Interviewer: The starting design is a 70-residue minibinder against a peptidase C51 domain-containing protein from unclassified Armatimonadota.

Target: MQNAERAPVPGYSASEWATFMIPERALLLAAHAADTLRVRESGRNSGPHIDQYLAACGLQPGAPWCAAFVTYQLLQAGAERGQLPRNSASVCHWVHGSRFRVTADPAQARRGDLFAWCDRAAWRGHIGFIVRMRRTARGWLAETIEGNTNDAGSREGDGVYRRQRLWTPQLKVIKLTEAKWTPS

Starting binder: MSYQDEAFDLMQKVSGEDAFRFYEEFAKEYGEKNGYSISDSSSWFLDVQDMMMENEEVFQAFKKFYEENQ

In silico complex, binder last:
Amino acid sequence: MQNAERAPVPGYSASEWATFMIPERALLLAAHAADTLRVRESGRNSGPHIDQYLAACGLQPGAPWCAAFVTYQLLQAGAERGQLPRNSASVCHWVHGSRFRVTADPAQARRGDLFAWCDRAAWRGHIGFIVRMRRTARGWLAETIEGNTNDAGSREGDGVYRRQRLWTPQLKVIKLTEAKWTPS
Amino acid sequence: MSYQDEAFDLMQKVSGEDAFRFYEEFAKEYGEKNGYSISDSSSWFLDVQDMMMENEEVFQAFKKFYEENQ
């Protein structure tokens, strides 16, 4: 009887973990990084955990790492690399070069999807996990978990943080929750 | 009618691919005048938007910048 086995995050058994789809697992791992590990930079775009995120994309410390964070969590959740964009450290490859459906409509966003923006002229952007979408008087508000960001007004520097982002026209949803993930 | 409502409406008007360059030019000019630099966080575009929603002075500066560039 294997009742004592645990998921890679607190609060779940191995059997509960096995029932989650890949996007939910990745989100729970991202939340663990934000809430429990409290991942922070120890140097510019670097640190013990951040170096691991970048290494999962074949990158050295010092590169922008928001997409590497997303990549790392999906791989830890059980995604195969072939299901992810070939250059998964590039936000713009998630938006324009991935197999996932991309939409500008925040009403289609669900827990476990990604949000992103890509400046095509500069080929740079930002990406993170969607925890929940809330409808407000000012439209949609995304509750997120993001790497390579800060906590507004925080003195703790860059790291992995929970954020709340007002949805504006430049944001896209990457529909991870619609994908078929094999193996799960 | 809060200033945050007006800021949100202005963000809807400043859209498309040119928005990133416009926001970056604003952030650079504002930062130079006020003694700080654009953050090197990858989230900078959203952080500028958050600053406008949280600080009326930043919003009024952005609005003036927008009006001067029409």

How does it sit?

Designer: All structures and outcomes here come from computation, not measurement. Residues numbered above 100 are the target's, and the rest are the binder's. Helix 1 lies against R138, L166 and P169, and helix 2 covers W117 to D119. The S41 to S43 loop hydrogen-bonds to H126, N148, T149 and D158. Helix 3 rests on W117 and pairs D47 and D50 with R163 and R165.

Interviewer: F20 packs against W117, C118, D119 and Q170, E24 pairs with R124, and W44 touches W117 and R124. Would F20Y, E24D and W44D together make a poorer binder?

Designer: Yes, a far poorer one by prediction, with no reliable pose. Trading an indole beside W117 for a charge may be costly, but the three effects cannot be separated.

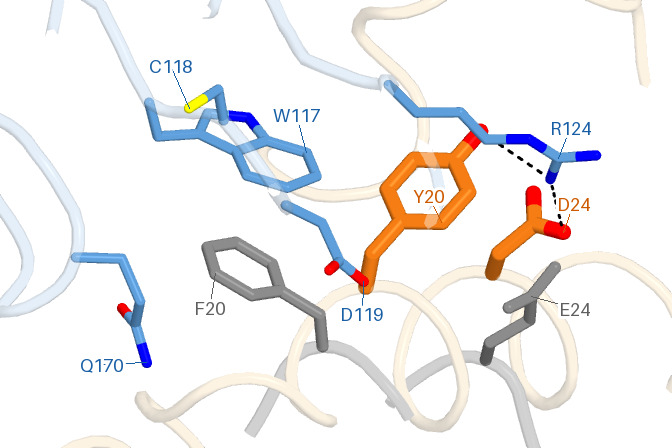
F20Y and E24D near target W117, D119 and R124, with old side chains gray, new ones orange and target residues blue. These views use one predicted model apiece and draw its polar contacts as dashes; the discussion ignores those that don't recur across predictions.

Interviewer: S43 hydrogen-bonds to T149 and, through its backbone, to H126. Does S43N tighten or loosen the modelled complex?

Designer: It loosens it greatly, leaving the pose uncertain. The site probably has little room beyond serine's hydroxyl.

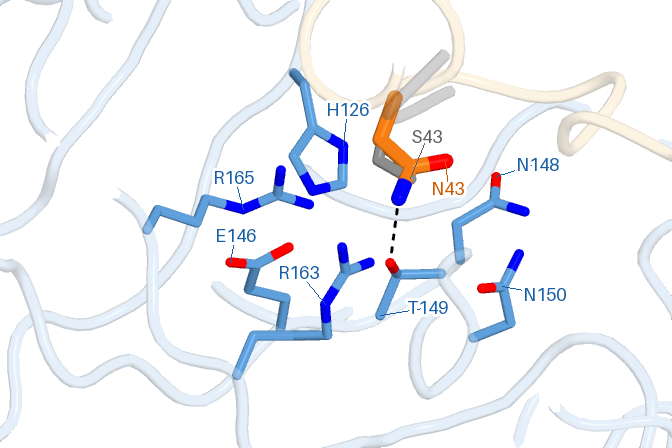
S43N with target H126, N148 and T149.

Interviewer: Q49 hydrogen-bonds to T168, and M53 touches L166. How does S43N combined with Q49S and M53N alter the interaction?

Designer: The predicted interaction is greatly diminished, again without a dependable pose. S43N does that alone, so this says little about the other two.

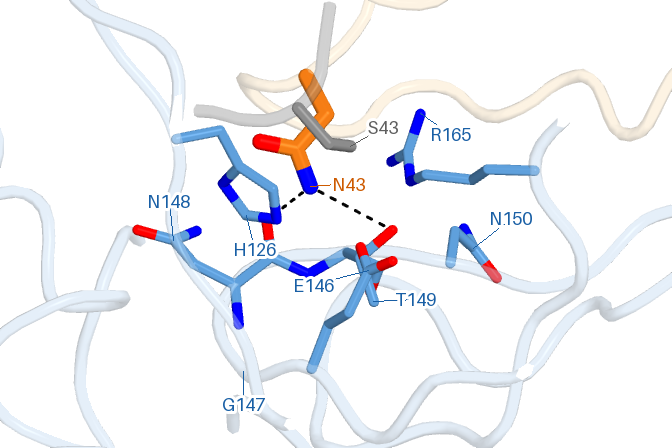
S43N with target H126, T149 and R165.

Interviewer: Loop residue S39 has no steady target contact. Does S39M send binding up, down or flat?

Designer: Up, in the model, and this variant becomes the parent. M39 only grazes R124, while M53 gains packing against R138. These small changes don't clearly explain the gain.

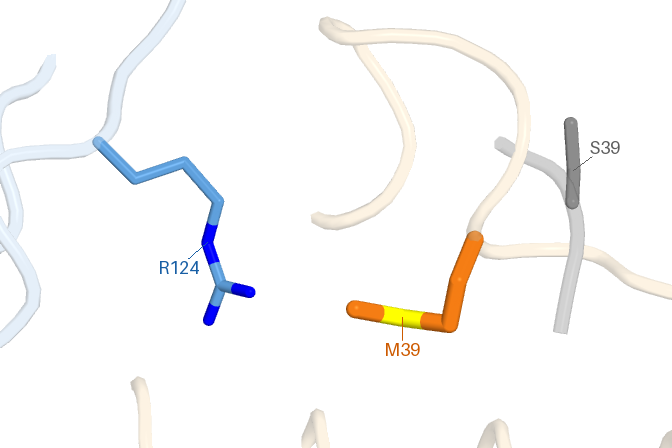
S39M with target R124.

Interviewer: S15, in the loop after helix 1, rests on P169. Suppose it became lysine, S15K. Is the binder poorer?

Designer: No, it is predicted to be about as good, so the parent stays. K15 brushes P169 and Q170, and R21 gains a salt bridge to D119 but nears the positive R124. Position 15 seems peripheral.

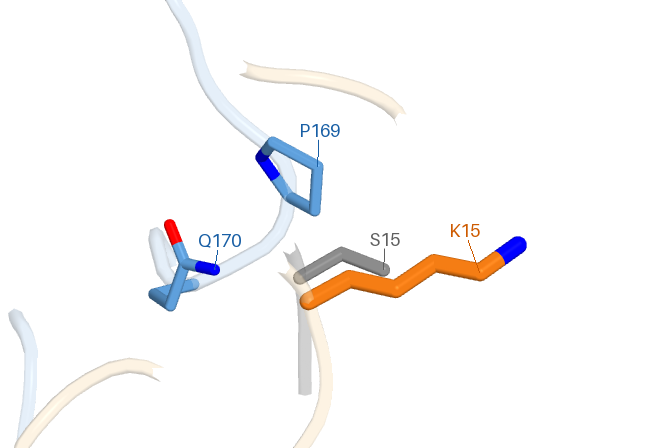
S15K with target P169 and Q170.

Interviewer: Does S43Q, replacing the serine against H126 and T149, tighten or loosen the complex?

Designer: It loosens the modelled complex greatly, and no trustworthy pose emerges. Both amides can hydrogen-bond, so size is the likely obstacle.

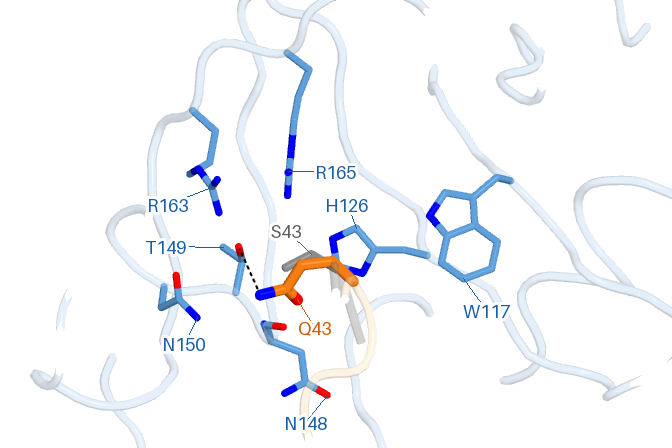
S43Q with target H126, N148 and T149.

Interviewer: What does F20M alone do, removing the ring that lies over W117, C118, D119 and Q170?

Designer: The computed interaction is diminished. M20 keeps the other contacts but loses C118. A flat ring probably covers this patch better than a flexible chain.

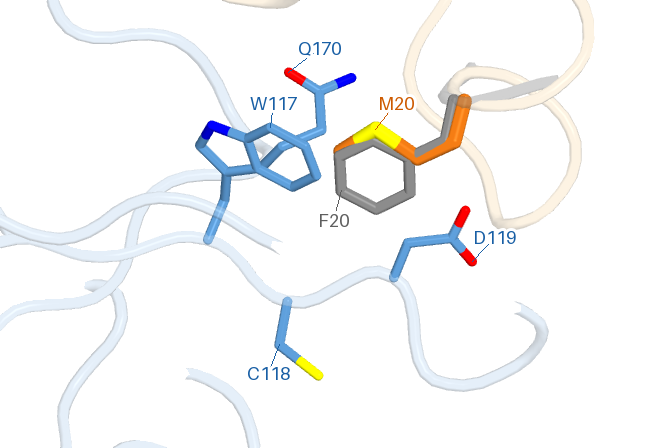
F20M with target W117, C118, D119 and Q170.

Interviewer: L46, in helix 3, nestles among F115, W117, R165 and L171. Up, down or flat for L46P?

Designer: Predicted binding goes far down. P46 reaches only W117 and R165, and M53 leaves R138. Proline likely underfills the hydrophobic pocket and may distort the helix.

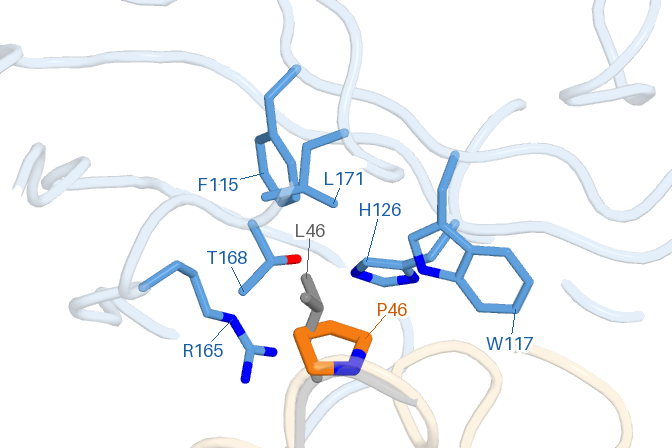
L46P with target F115, W117, R165 and L171.

Interviewer: F8 packs on R138 and L166, V14 skims Q170, and F22 has no steady target contact. Would F8H, V14L and F22L make a poorer binder?

Designer: No, a better one in the model, and it becomes the parent. H8 keeps the packing and hydrogen-bonds to the R138 backbone. The L14 and G16 backbones bond to Q170, and E17 to the R120 backbone. L22 stays off the target, and M53 loses L166. The added hydrogen bonds may help, but no single substitution can be credited.

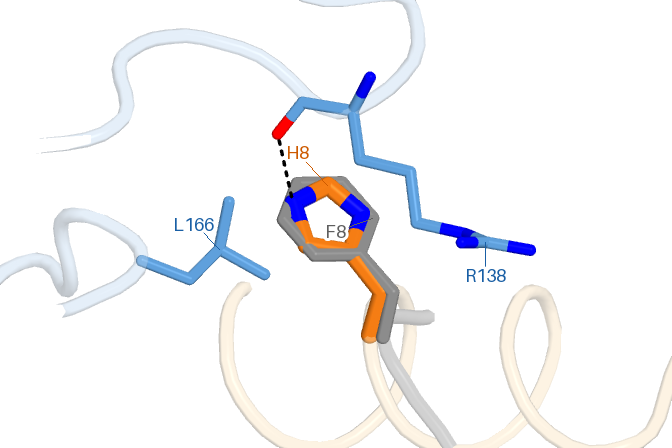
F8H with target R138 and L166.

Interviewer: F20 covers the W117 patch, Q49 touches T168, and D50 pairs with R163 and R165. Do F20L, Q49P and D50T tighten or loosen the complex?

Designer: They loosen the modelled complex greatly. L20 keeps only W117, P49 still touches T168, and T50 loses both salt bridges. H8 and Q12 also shed packing. Lost coverage, lost charge and a mid-helix proline could each contribute.

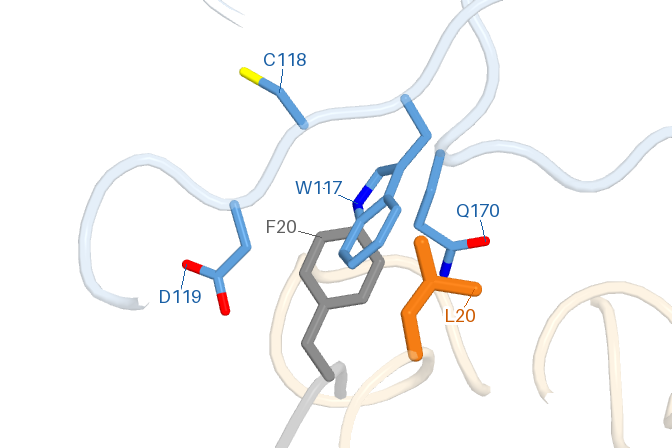
F20L with target W117, C118, D119 and Q170.

Interviewer: E17, in helix 2, forms a salt bridge and a backbone-directed hydrogen bond with R120, though it lies near the negative D119. How does E17L alter the interaction?

Designer: It is diminished in the prediction. L17 makes no steady contact, and G16 loses its bond to Q170. Leucine probably suits this charged edge poorly.

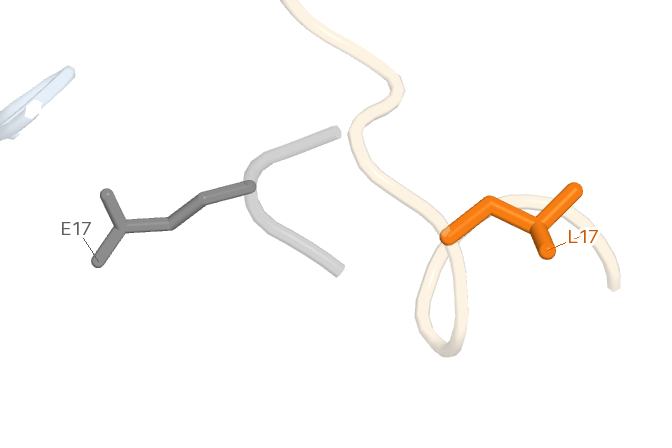
E17L, with the old binder laid onto the new pose and no target residue close enough to draw.

Interviewer: F45, in helix 3, packs on W117 and Q170. Up, down or flat for F45I?

Designer: Flat, as computed, so the parent stays. I45 keeps only W117. Q49 gains hydrogen bonds to T168 and Q170, and Q12 to the W167 backbone, perhaps offsetting contacts lost at Q12, G16 and E17. A ring seems optional here.

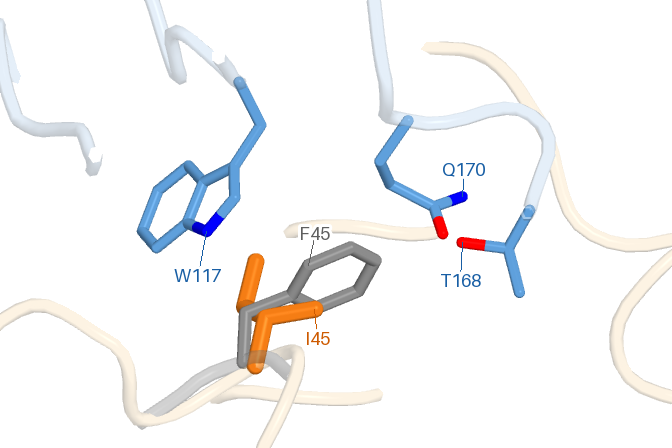
F45I with target W117, T168 and Q170.

Interviewer: Suppose E17D shortens the acid that pairs with R120. Is the binder poorer?

Designer: No, the model rates it about the same, and it isn't kept. D17 loses R120 and just brushes Q170, while Q12 bonds to the W167 backbone. That particular salt bridge therefore looks dispensable.

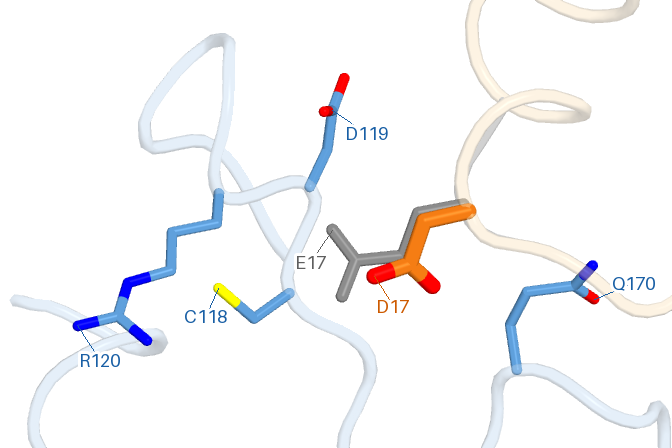
E17D with target D119, R120 and Q170.

Interviewer: H8 contacts R138 and L166, M11 grazes P169, and D50 pairs with R163 and R165. Do H8F, M11F and D50E tighten or loosen the complex?

Designer: Neither; predicted binding is about unchanged, and the parent stands. F8 keeps the packing without the hydrogen bond, F11 still grazes P169, and E50 keeps both salt bridges. M53 shifts from R138 to L166. Either acid seems to serve at 50, and histidine may be unnecessary at 8.

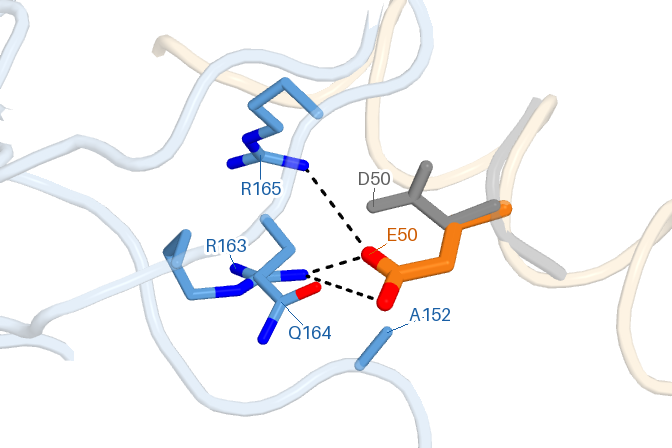
D50E with target R163, Q164 and R165.

Interviewer: How does E17R, reversing the charge beside D119 and R120, alter the interaction?

Designer: The modelled interaction is diminished. R17 finds no steady partner, and G16 loses its bond to Q170. With aspartate tolerated and leucine not, negative charge near R120 may matter more than any one contact.

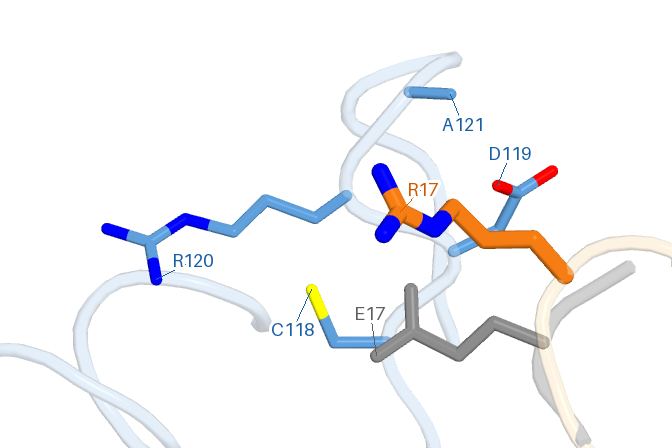
E17R with target D119, R120 and A121.

Interviewer: Q12 touches P169, R21 pairs with D119 near R124, and M53 packs on R138. Up, down or flat for Q12M, R21I and M53L?

Designer: Flat, by prediction, so they aren't carried forward. M12 spreads across L166, T168 and P169, I21 leaves the target, and L53 moves to L166. Added packing may balance the lost salt bridge.

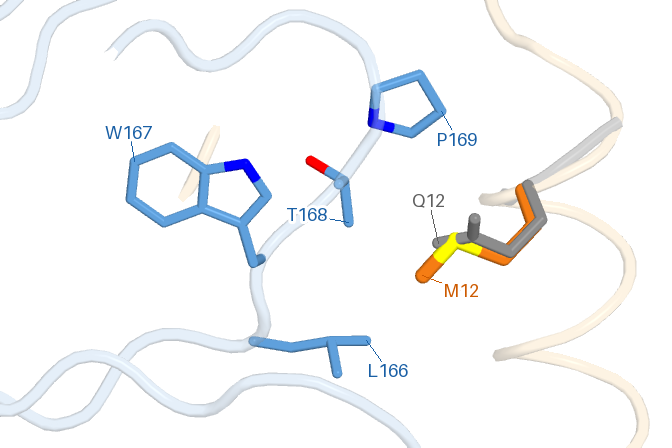
Q12M with target L166, T168 and P169.

Interviewer: Which design is best overall?

Designer: The one carrying S39M, F8H, V14L and F22L. It is predicted to bind far better than the start, with a confidently modelled interface.

Final binder: MSYQDEAHDLMQKLSGEDAFRLYEEFAKEYGEKNGYSIMDSSSWFLDVQDMMMENEEVFQAFKKFYEENQ

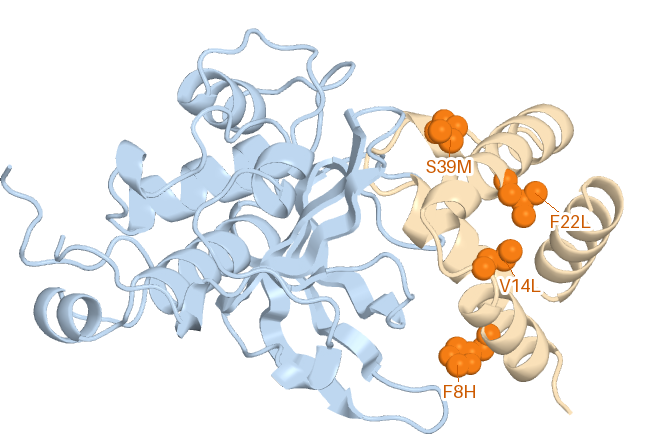
The final complex, with the target pale blue, the binder pale orange and side chains that differ from the start as orange spheres.

Interviewer: What does this target want from a binder?

Designer: The predictions favor a small serine at 43 against H126 and T149, leucine at 46 in the pocket by F115 and L171, and phenylalanine at 20 over W117 and C118. They favor an acid at 17 near R120, and methionine over serine at 39, for unclear reasons. Acids at 47 and 50 facing R163 and R165, and tryptophan at 44, look worth keeping, though none is tested alone. Positions 15 and 45 allow some change. The predictions argue against amides at 43, proline in helix 3, a smaller nonaromatic residue at 20, and leucine or arginine at 17.